Tuning a nanobody against SepF

The target is cell division protein SepF from the TACK group: MRSESQKALYYVTSYSIKTEEDVRKVKEDVRNNFIVILRITPLLERGREITIKVINQIYEYVVSMGGDMARLGEDRIVLTPPGVRIWRDMGT

The starting nanobody, numbered sequentially like the target, is: QVQLVESGGGLVQTGGSLRLSCAASGRTSSINSFGWFRQAPGKEREFVSSISLSIDLTFYANSVKGRFTISRDNAKNTVYLQMNSLKAEDTAVYYCAAIVRPIVASDDEEKYDYWGQGTQVTVSS

Predicted complex (target, then binder):
């Protein structure tokens, strides 16, 4: 018998973002308590104007919900729902 | 209230380098991003570069990409613009600007809430 009681408070998912149309899925995943790791290289390759537009839309949404957002390496960003904070080391 | 002070401008020959600094003071914890803009005589002020403090994402105008690098120190109160391979067309007054709203980046000067006084960069042949 499979356990139905196994629940996670948060799931982690990862995918690339390329177009404005992808913003809807990103917002939905954050709203549903996913931690989202976005590869932004395809978006960056489309140019500065579209990248700024898309990233700001995501940031405004994530912040409005009380979530968090940070860079993860050269080509990814991590988005968190409310209740998950990204530790920022100010030391070195 | 945020105050921004640029420094590092000057006269340099074509092909040379300069590093501009922008020191922020006041309520600096409210700053979400910094930008560099420039204005040549008789021209509109134009975007040069920006950096988001929350996600460390950088952007560049096409005319400076590959030659200029925006960066910040670990204290996050100072931002730099390293300008390499300078051209006569880079001659301008360079302005530092800051956004205190929940915007991680913008190439639109109207989004920037605070501005420095500017520093002159002159590139001679």
């Amino acid at each position: 018998m499979r356990s139905e009681s196994q629940k996670a408070l948060y799931y982690v998912t990862s995918y690339s973002i390329k177009t404005e149309e992808d913003v809807r899925k990103v917002k939905e995943d954050v709203r549903n308590n996913f931690i989202v790791i976005l590869r932004i290289t395809p978006l960056l390759e489309r140019g500065r104007e579209i990248t700024i537009k898309v990233i700001n839309q995501i940031y405004e949404y994530v912040v409005s919900m009380g979530g968090d957002m940070a860079r993860l390496g050269e080509d990814r960003i991590v988005l968190t729902p409310p209740g998950v904070r990204i530790w920022r080391d100010m030391g070195t | 209230q945020v105050q921004l002070v640029e420094s590092g401008g000057g006269l340099v020959q074509t092909g040379g380098s300069l590093r501009l600094s922008c020191a922020a003071s006041g309520r600096t914890s409210s700053i979400n991003s910094f930008g560099w803009f420039r204005q040549a005589p008789g021209k509109e002020r134009e975007f040069v570069s920006s950096i988001s403090l929350s996600i460390d994402l950088t952007f560049y105008a096409n005319s400076v990409k590959g030659r200029f690098t925006i960066s910040r120190d670990n204290a996050k109160n100072t931002v730099y613009l390293q300008m390499n391979s300078l051209k006569a067309e880079d001659t301008a007054v360079y302005y530092c600007a800051a956004i205190v709203r929940p915007i991680v980046a913008s190439d639109d000067e109207e989004k920037y809430d605070y501005w420095g006084q500017g520093t002159q960069v002159t590139v001679s042949s």

All structures and binding effects here are computed estimates that only experiments could confirm.

Problem: Does mutating the nanobody's serine 54 to asparagine hurt binding?

Solution: No, predicted binding is essentially unchanged. In the CDR2 loop, serine only grazes target Tyr59, Met69, Ala70 and Arg88. Asparagine hydrogen-bonds to Tyr59 without evident benefit, so the starting design remains the baseline.

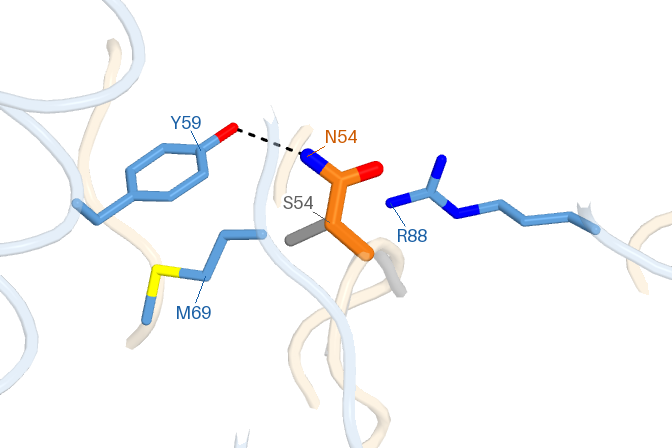
Serine 54 (gray) to asparagine (orange), with target Tyr59, Met69 and Arg88 in blue. Here and below, any dashes link polar atoms that lie close in one sampled model; the discussion ignores those that don't recur across predictions.

Problem: Does changing proline 102 to leucine, valine 104 to leucine and alanine 105 to proline give SepF a stronger partner?

Solution: No, a far weaker one is predicted, with no reliable binding pose. Originally, the backbone of CDR3 residues 104 and 105 hydrogen-bonds to Asn56 on a target helix. Proline lacks a backbone NH and might disrupt this arrangement, though any of the mutations could be responsible.

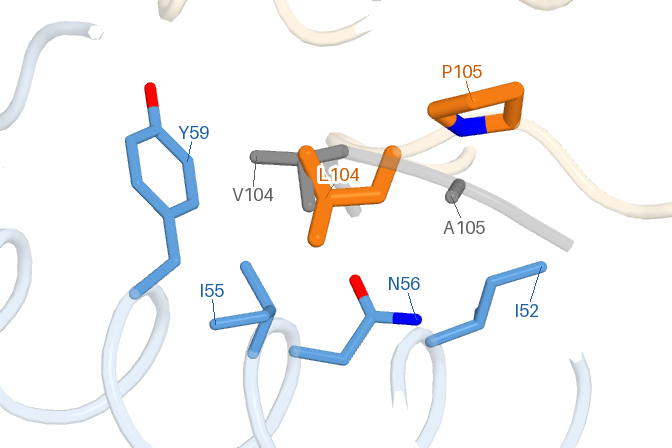
Valine 104 to leucine and alanine 105 to proline, with target Ile52, Ile55, Asn56 and Tyr59.

Problem: How would you describe the impact of alanine 105 to serine?

Solution: Positive, the prediction says, and this becomes the baseline. Both residues rest against target Ile52 and bond to target Asn56 through their backbone. Nearby, nanobody Ile103 gains contact with Asn56, while nanobody Asp107 leaves Ile52. The small, polar serine may subtly reseat the loop.

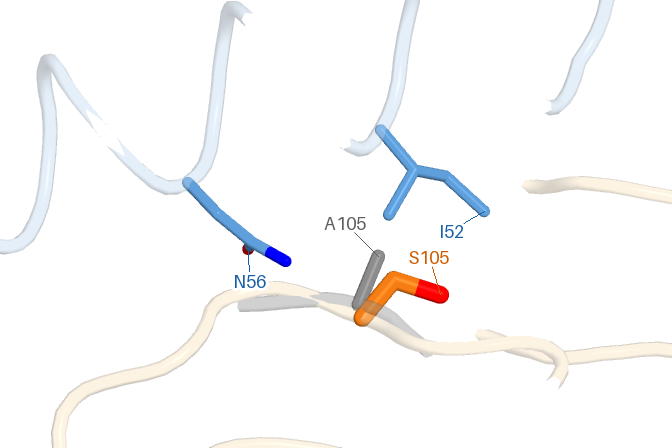
Alanine 105 to serine, beside target Ile52 and Asn56.

Problem: Does changing asparagine 32 to histidine and isoleucine 103 to leucine hurt binding?

Solution: No, it is predicted to help, and both mutations carry forward. In CDR1, histidine keeps the hydrogen bond to target Tyr59 and adds packing against it, while leucine touches target Asn56 as isoleucine does. Histidine's flat, polar ring plausibly suits a tyrosine neighbor, but neither mutation is tested alone.

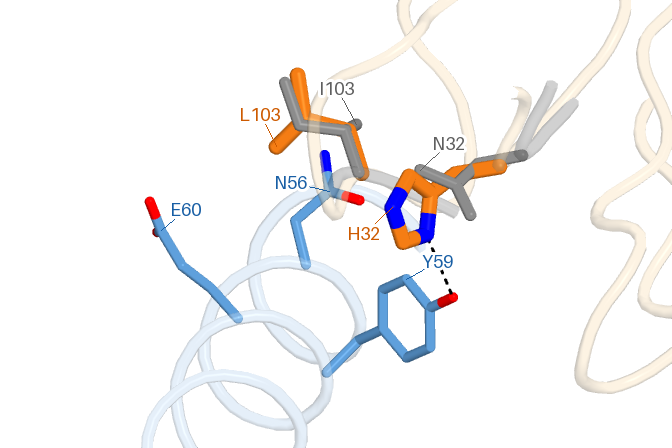
Asparagine 32 to histidine and isoleucine 103 to leucine, with target Asn56, Tyr59 and Glu60.

Problem: Could returning serine 105 to alanine give SepF a stronger partner than the baseline?

Solution: No, a weaker one is predicted. The contacts with target Ile52 and Asn56 survive, so they don't explain the loss. Still, serine comes out ahead of alanine in both backgrounds, and it stays.

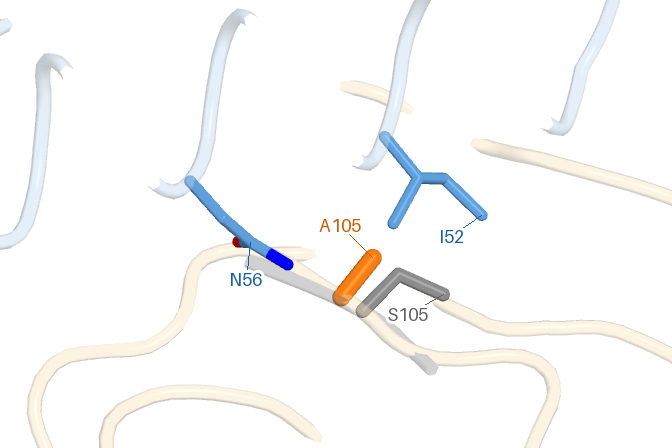
Serine 105 to alanine, beside target Ile52 and Asn56.

Problem: What is the impact of phenylalanine 34 to valine, isoleucine 55 to valine and aspartate 56 to glycine?

Solution: Positive for predicted binding, and all three join the baseline. Nanobody Val55 keeps the packing against Met69 and Ala70 on a target strand, adds target Tyr59, and forms a backbone-to-backbone hydrogen bond with target Arg71. Glycine retains aspartate's backbone bond to Arg71, and nanobody Leu57 gains target Ile77 while losing target Ile55. Nanobody Ser54 stops packing against Tyr59.

Smaller side chains may let CDR2 lie closer along the strand. Position 34 makes no lasting target contact either way, but an indirect contribution remains possible.

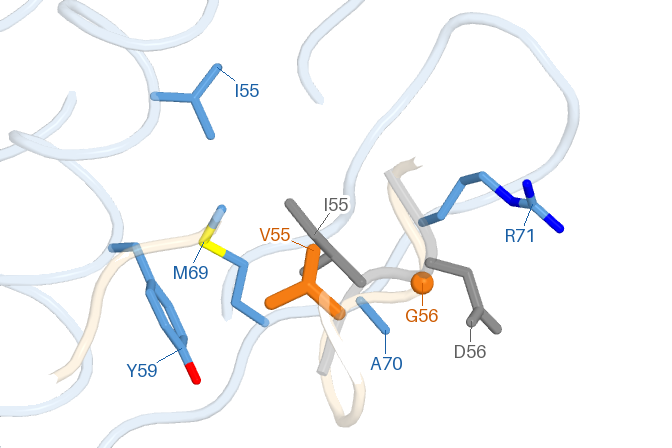
Isoleucine 55 to valine and aspartate 56 to glycine, with target Tyr59, Met69, Ala70 and Arg71.

Problem: Does changing valine 55 to isoleucine and leucine 103 to glycine hurt binding?

Solution: Yes, predicted binding falls sharply. Isoleucine keeps valine's contacts, but glycine only brushes target Asn56, and nanobody His32 and Ser54 lose their hydrogen bonds to target Tyr59. Removing leucine's side chain may loosen the surrounding loops, although this candidate doesn't isolate that effect.

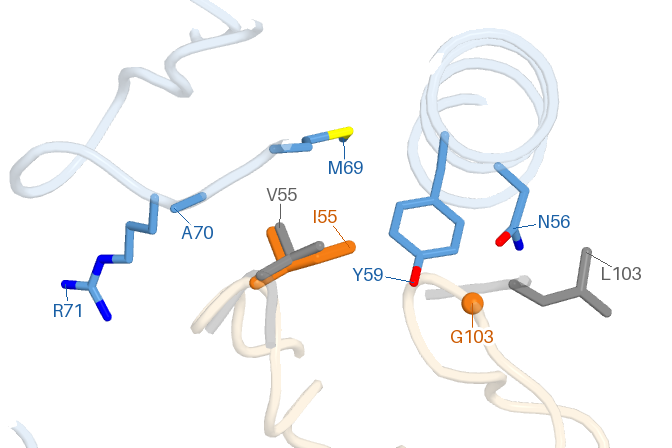
Valine 55 to isoleucine and leucine 103 to glycine, with target Asn56, Tyr59, Met69 and Arg71.

Problem: Would leucine 103 to tyrosine give SepF a stronger partner?

Solution: No, a weaker one is expected. Tyrosine still lies against target Asn56, but nanobody Pro102 loses target Tyr59, Glu60 and Val63. The larger ring may shift CDR3 along the helix, and new packing by nanobody Asp107 against target Arg48 and Ile52 apparently can't compensate.

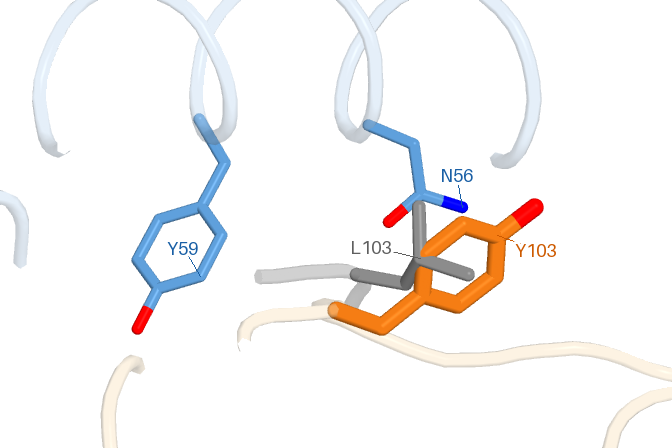
Leucine 103 to tyrosine, near target Asn56 and Tyr59.

Problem: How would you describe the impact of serine 105 to leucine?

Solution: Strongly negative, by prediction. Leucine keeps the backbone bond to target Asn56 but, despite being more hydrophobic, loses the packing against target Ile52. Nanobody Pro102 again loses its helix contacts, suggesting that bulk at 105 unseats the loop.

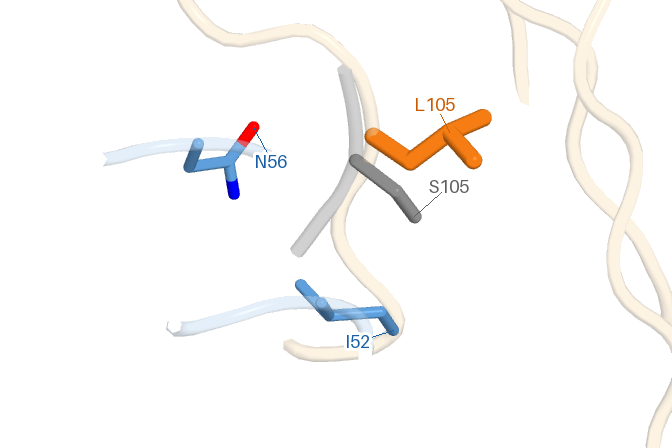
Serine 105 to leucine, beside target Ile52 and Asn56.

Problem: Does changing histidine 32 to phenylalanine, proline 102 to arginine and leucine 103 to serine hurt binding?

Solution: Yes, it hurts modelled binding. Phenylalanine lacks histidine's ring nitrogens, so it loses the hydrogen bond to target Tyr59, and it hardly touches that residue. Arginine keeps target Tyr59 and Val63 but drops Glu60. Serine trades packing for a hydrogen bond to target Asn56, and nanobody Ser105 leaves target Ile52. Any of these losses could matter.

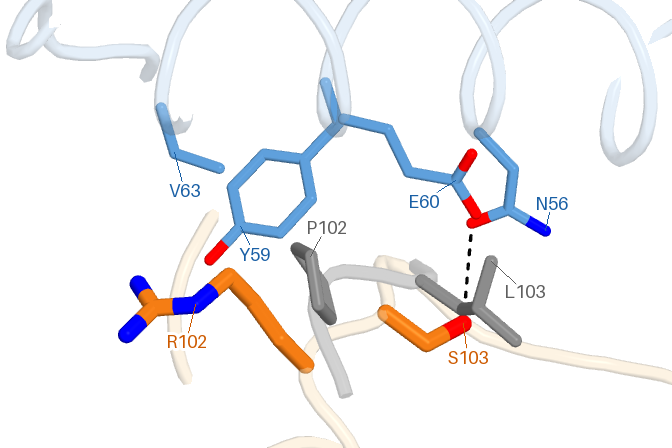
Proline 102 to arginine and leucine 103 to serine, with target Asn56, Tyr59, Glu60 and Val63.

Problem: Do serine 54 to arginine, arginine 101 to threonine and aspartate 107 to threonine make a stronger partner?

Solution: No, an equivalent one is predicted, so the baseline stands. The new arginine gives up the bond to target Tyr59 and forms a salt bridge with target Asp68, but sits near the positively charged target Arg85 and Arg88. Threonine 107 replaces a salt bridge to target Arg48 with packing, plus a hydrogen bond to target Glu49. Position 101 has no stable contact before or after. The gains and costs may cancel.

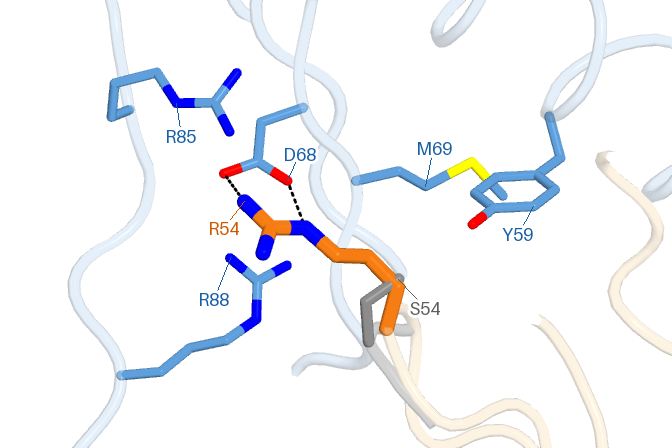
Serine 54 to arginine, among target Tyr59, Asp68, Arg85 and Arg88.

Problem: What is the impact of glycine 56 to alanine, proline 102 to phenylalanine and aspartate 107 to asparagine?

Solution: Negative, as computed. Alanine keeps the backbone bond to target Arg71, and phenylalanine extends proline's contacts to target Ser64. Neutral asparagine reduces the salt bridge with target Arg48 to a hydrogen bond. Lost charge or altered loop shape could be responsible.

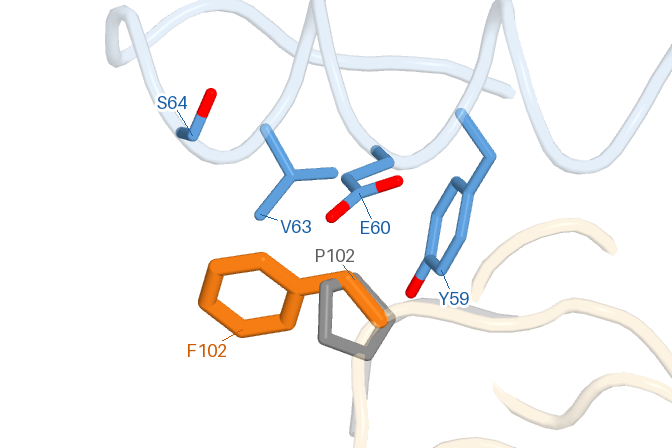
Proline 102 to phenylalanine, with target Tyr59, Glu60, Val63 and Ser64.

Problem: Does changing leucine 57 to serine and leucine 103 to tryptophan hurt binding?

Solution: Yes, severely in the prediction, which can't place the nanobody with confidence. Serine removes a hydrophobic side chain that lies against target Arg71 and Ile77, while tryptophan may be too large beside target Asn56. Without a trustworthy pose, both explanations are tentative.

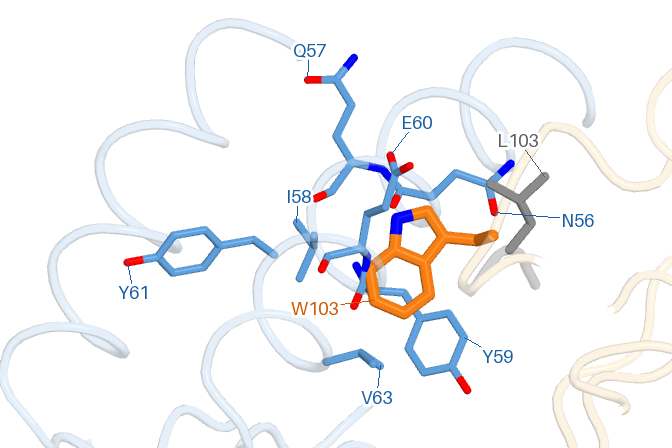
Leucine 103 to tryptophan, laid onto the baseline's pose near target Asn56, Tyr59 and Glu60.

Problem: Would glycine 56 to alanine with serine 105 to isoleucine give SepF a stronger partner?

Solution: No, a much weaker one is predicted. Both positions keep their contacts, and alanine even adds packing against target Arg71. Yet nanobody Pro102 loses target Tyr59, Glu60 and Val63, as it does with leucine at 105, which makes bulk there the likelier cause.

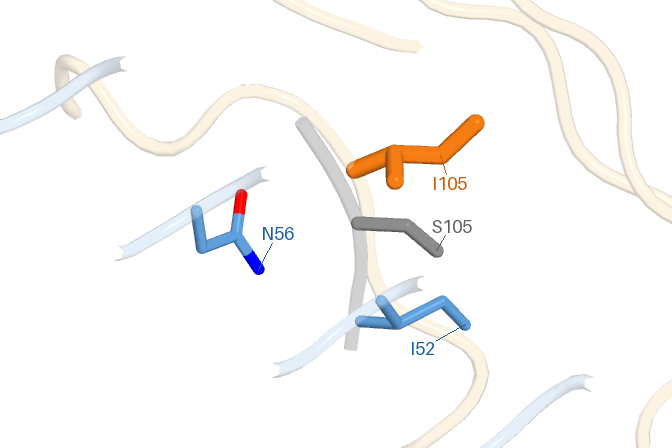
Serine 105 to isoleucine, beside target Ile52 and Asn56.

Problem: How would you describe the impact of serine 54 to arginine with serine 105 to glycine?

Solution: Negligible, by prediction, and neither is kept. Arginine again pairs with target Asp68 while approaching the like charge of target Arg88. Glycine loses target Ile52 but preserves the backbone bond to target Asn56. A tiny residue seems tolerable at 105, unless arginine masks a cost.

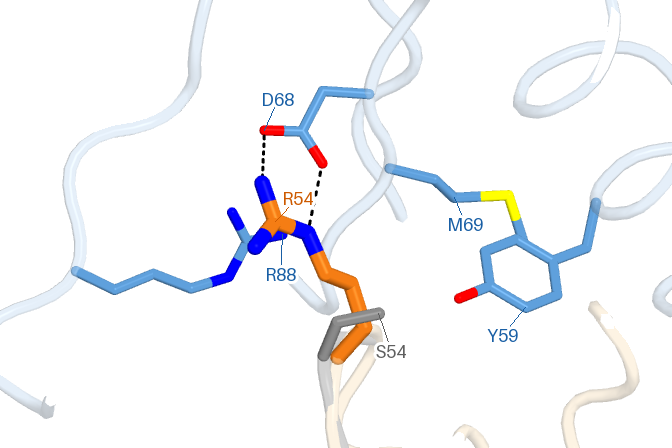
Serine 54 to arginine, with target Tyr59, Asp68, Met69 and Arg88.

Problem: Does changing leucine 103 to phenylalanine and serine 105 to arginine hurt binding?

Solution: Yes, the predicted loss is large, and no dependable pose emerges. Both mutations enlarge residues facing the target helix around Ile52 and Asn56. Crowding would fit the earlier single mutations at these positions.

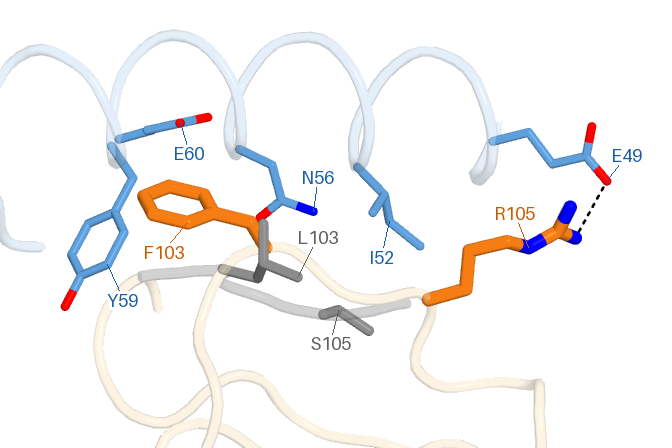
Leucine 103 to phenylalanine and serine 105 to arginine, with target Glu49, Ile52, Asn56 and Tyr59.

Problem: Does serine 54 to asparagine give SepF a stronger partner than the current baseline?

Solution: No, an equivalent one is expected, so serine stays. Asparagine keeps the backbone bond to target Arg88 but loses the hydrogen bond to target Tyr59. In the starting design, the same mutation gains a bond to Tyr59 with equally little effect, suggesting that it contributes little.

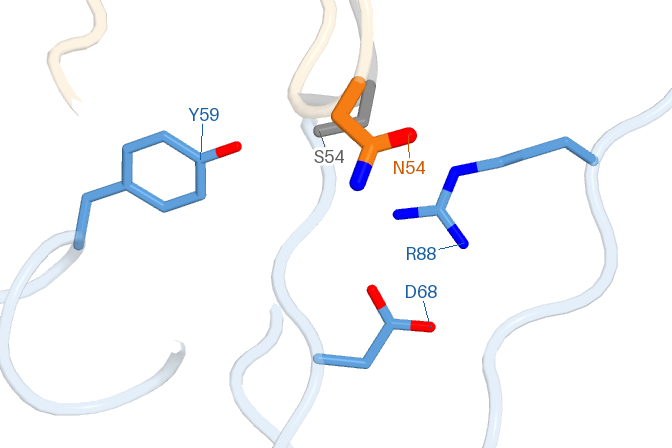
Serine 54 to asparagine, near target Tyr59, Asp68 and Arg88.

Problem: What is the impact of serine 54 to glutamine with valine 55 to tyrosine?

Solution: Strongly negative for computed binding. The backbone bonds to target Arg88 and Arg71 persist, and tyrosine spreads across target Met69, Ala70, Arg71 and Ile77, but both positions let go of target Tyr59. Since 54 tolerates other substitutions, the bulky ring at 55 is the main suspect, though it isn't tested alone.

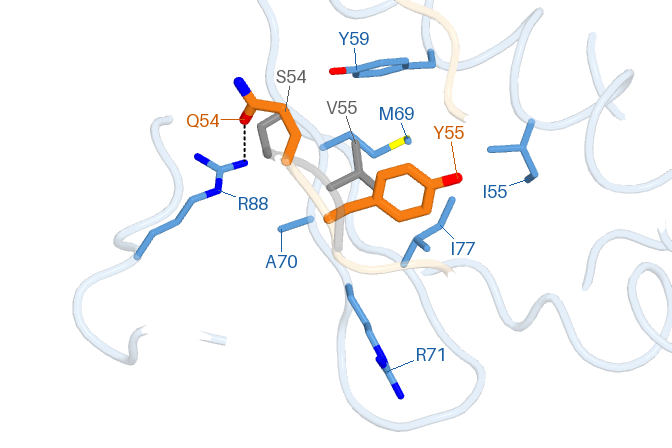
Serine 54 to glutamine and valine 55 to tyrosine, with target Tyr59, Met69, Arg71, Ile77 and Arg88.

The best design overall carries His32, Val34, Val55, Gly56, Leu103 and Ser105. It has a confidently modelled interface and is predicted to bind far better than the start: QVQLVESGGGLVQTGGSLRLSCAASGRTSSIHSVGWFRQAPGKEREFVSSISLSVGLTFYANSVKGRFTISRDNAKNTVYLQMNSLKAEDTAVYYCAAIVRPLVSSDDEEKYDYWGQGTQVTVSS

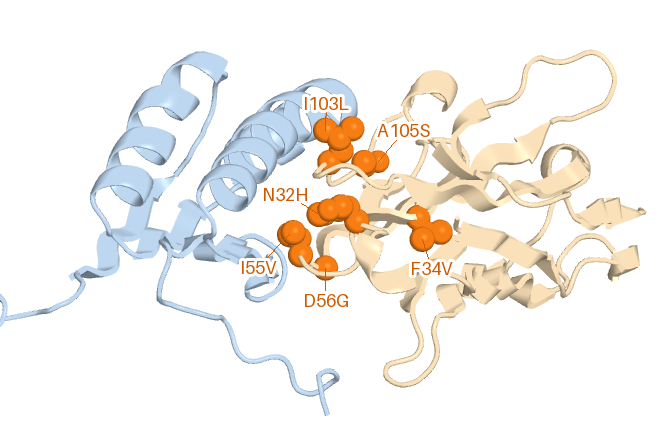
The final complex, with SepF in pale blue, the nanobody in pale orange and mutated side chains as orange spheres.

The predictions favor a nanobody whose CDR3 fits closely along SepF's helix. That means backbone hydrogen bonds from nanobody Val104 and Ser105 to target Asn56, a medium-sized hydrophobic residue such as leucine at 103, and nanobody Pro102 against target Tyr59, Glu60 and Val63. Position 105 does best when small, with serine preferred to alanine.

Along SepF's strands, the favored CDR2 has compact Val55 and Gly56 bonding through their backbone to target Arg71, and hydrophobic Leu57 against target Ile77. Nanobody His32 offers target Tyr59 both a ring and a hydrogen bond, while nanobody Phe47, Phe59, Tyr60 and Asp107 surround target Arg48. Position 54 appears forgiving. The predictions argue against bulk at 105 and tyrosine at 103 and, from combined mutations only, against other aromatic or tiny residues at 103, tyrosine at 55 and serine at 57.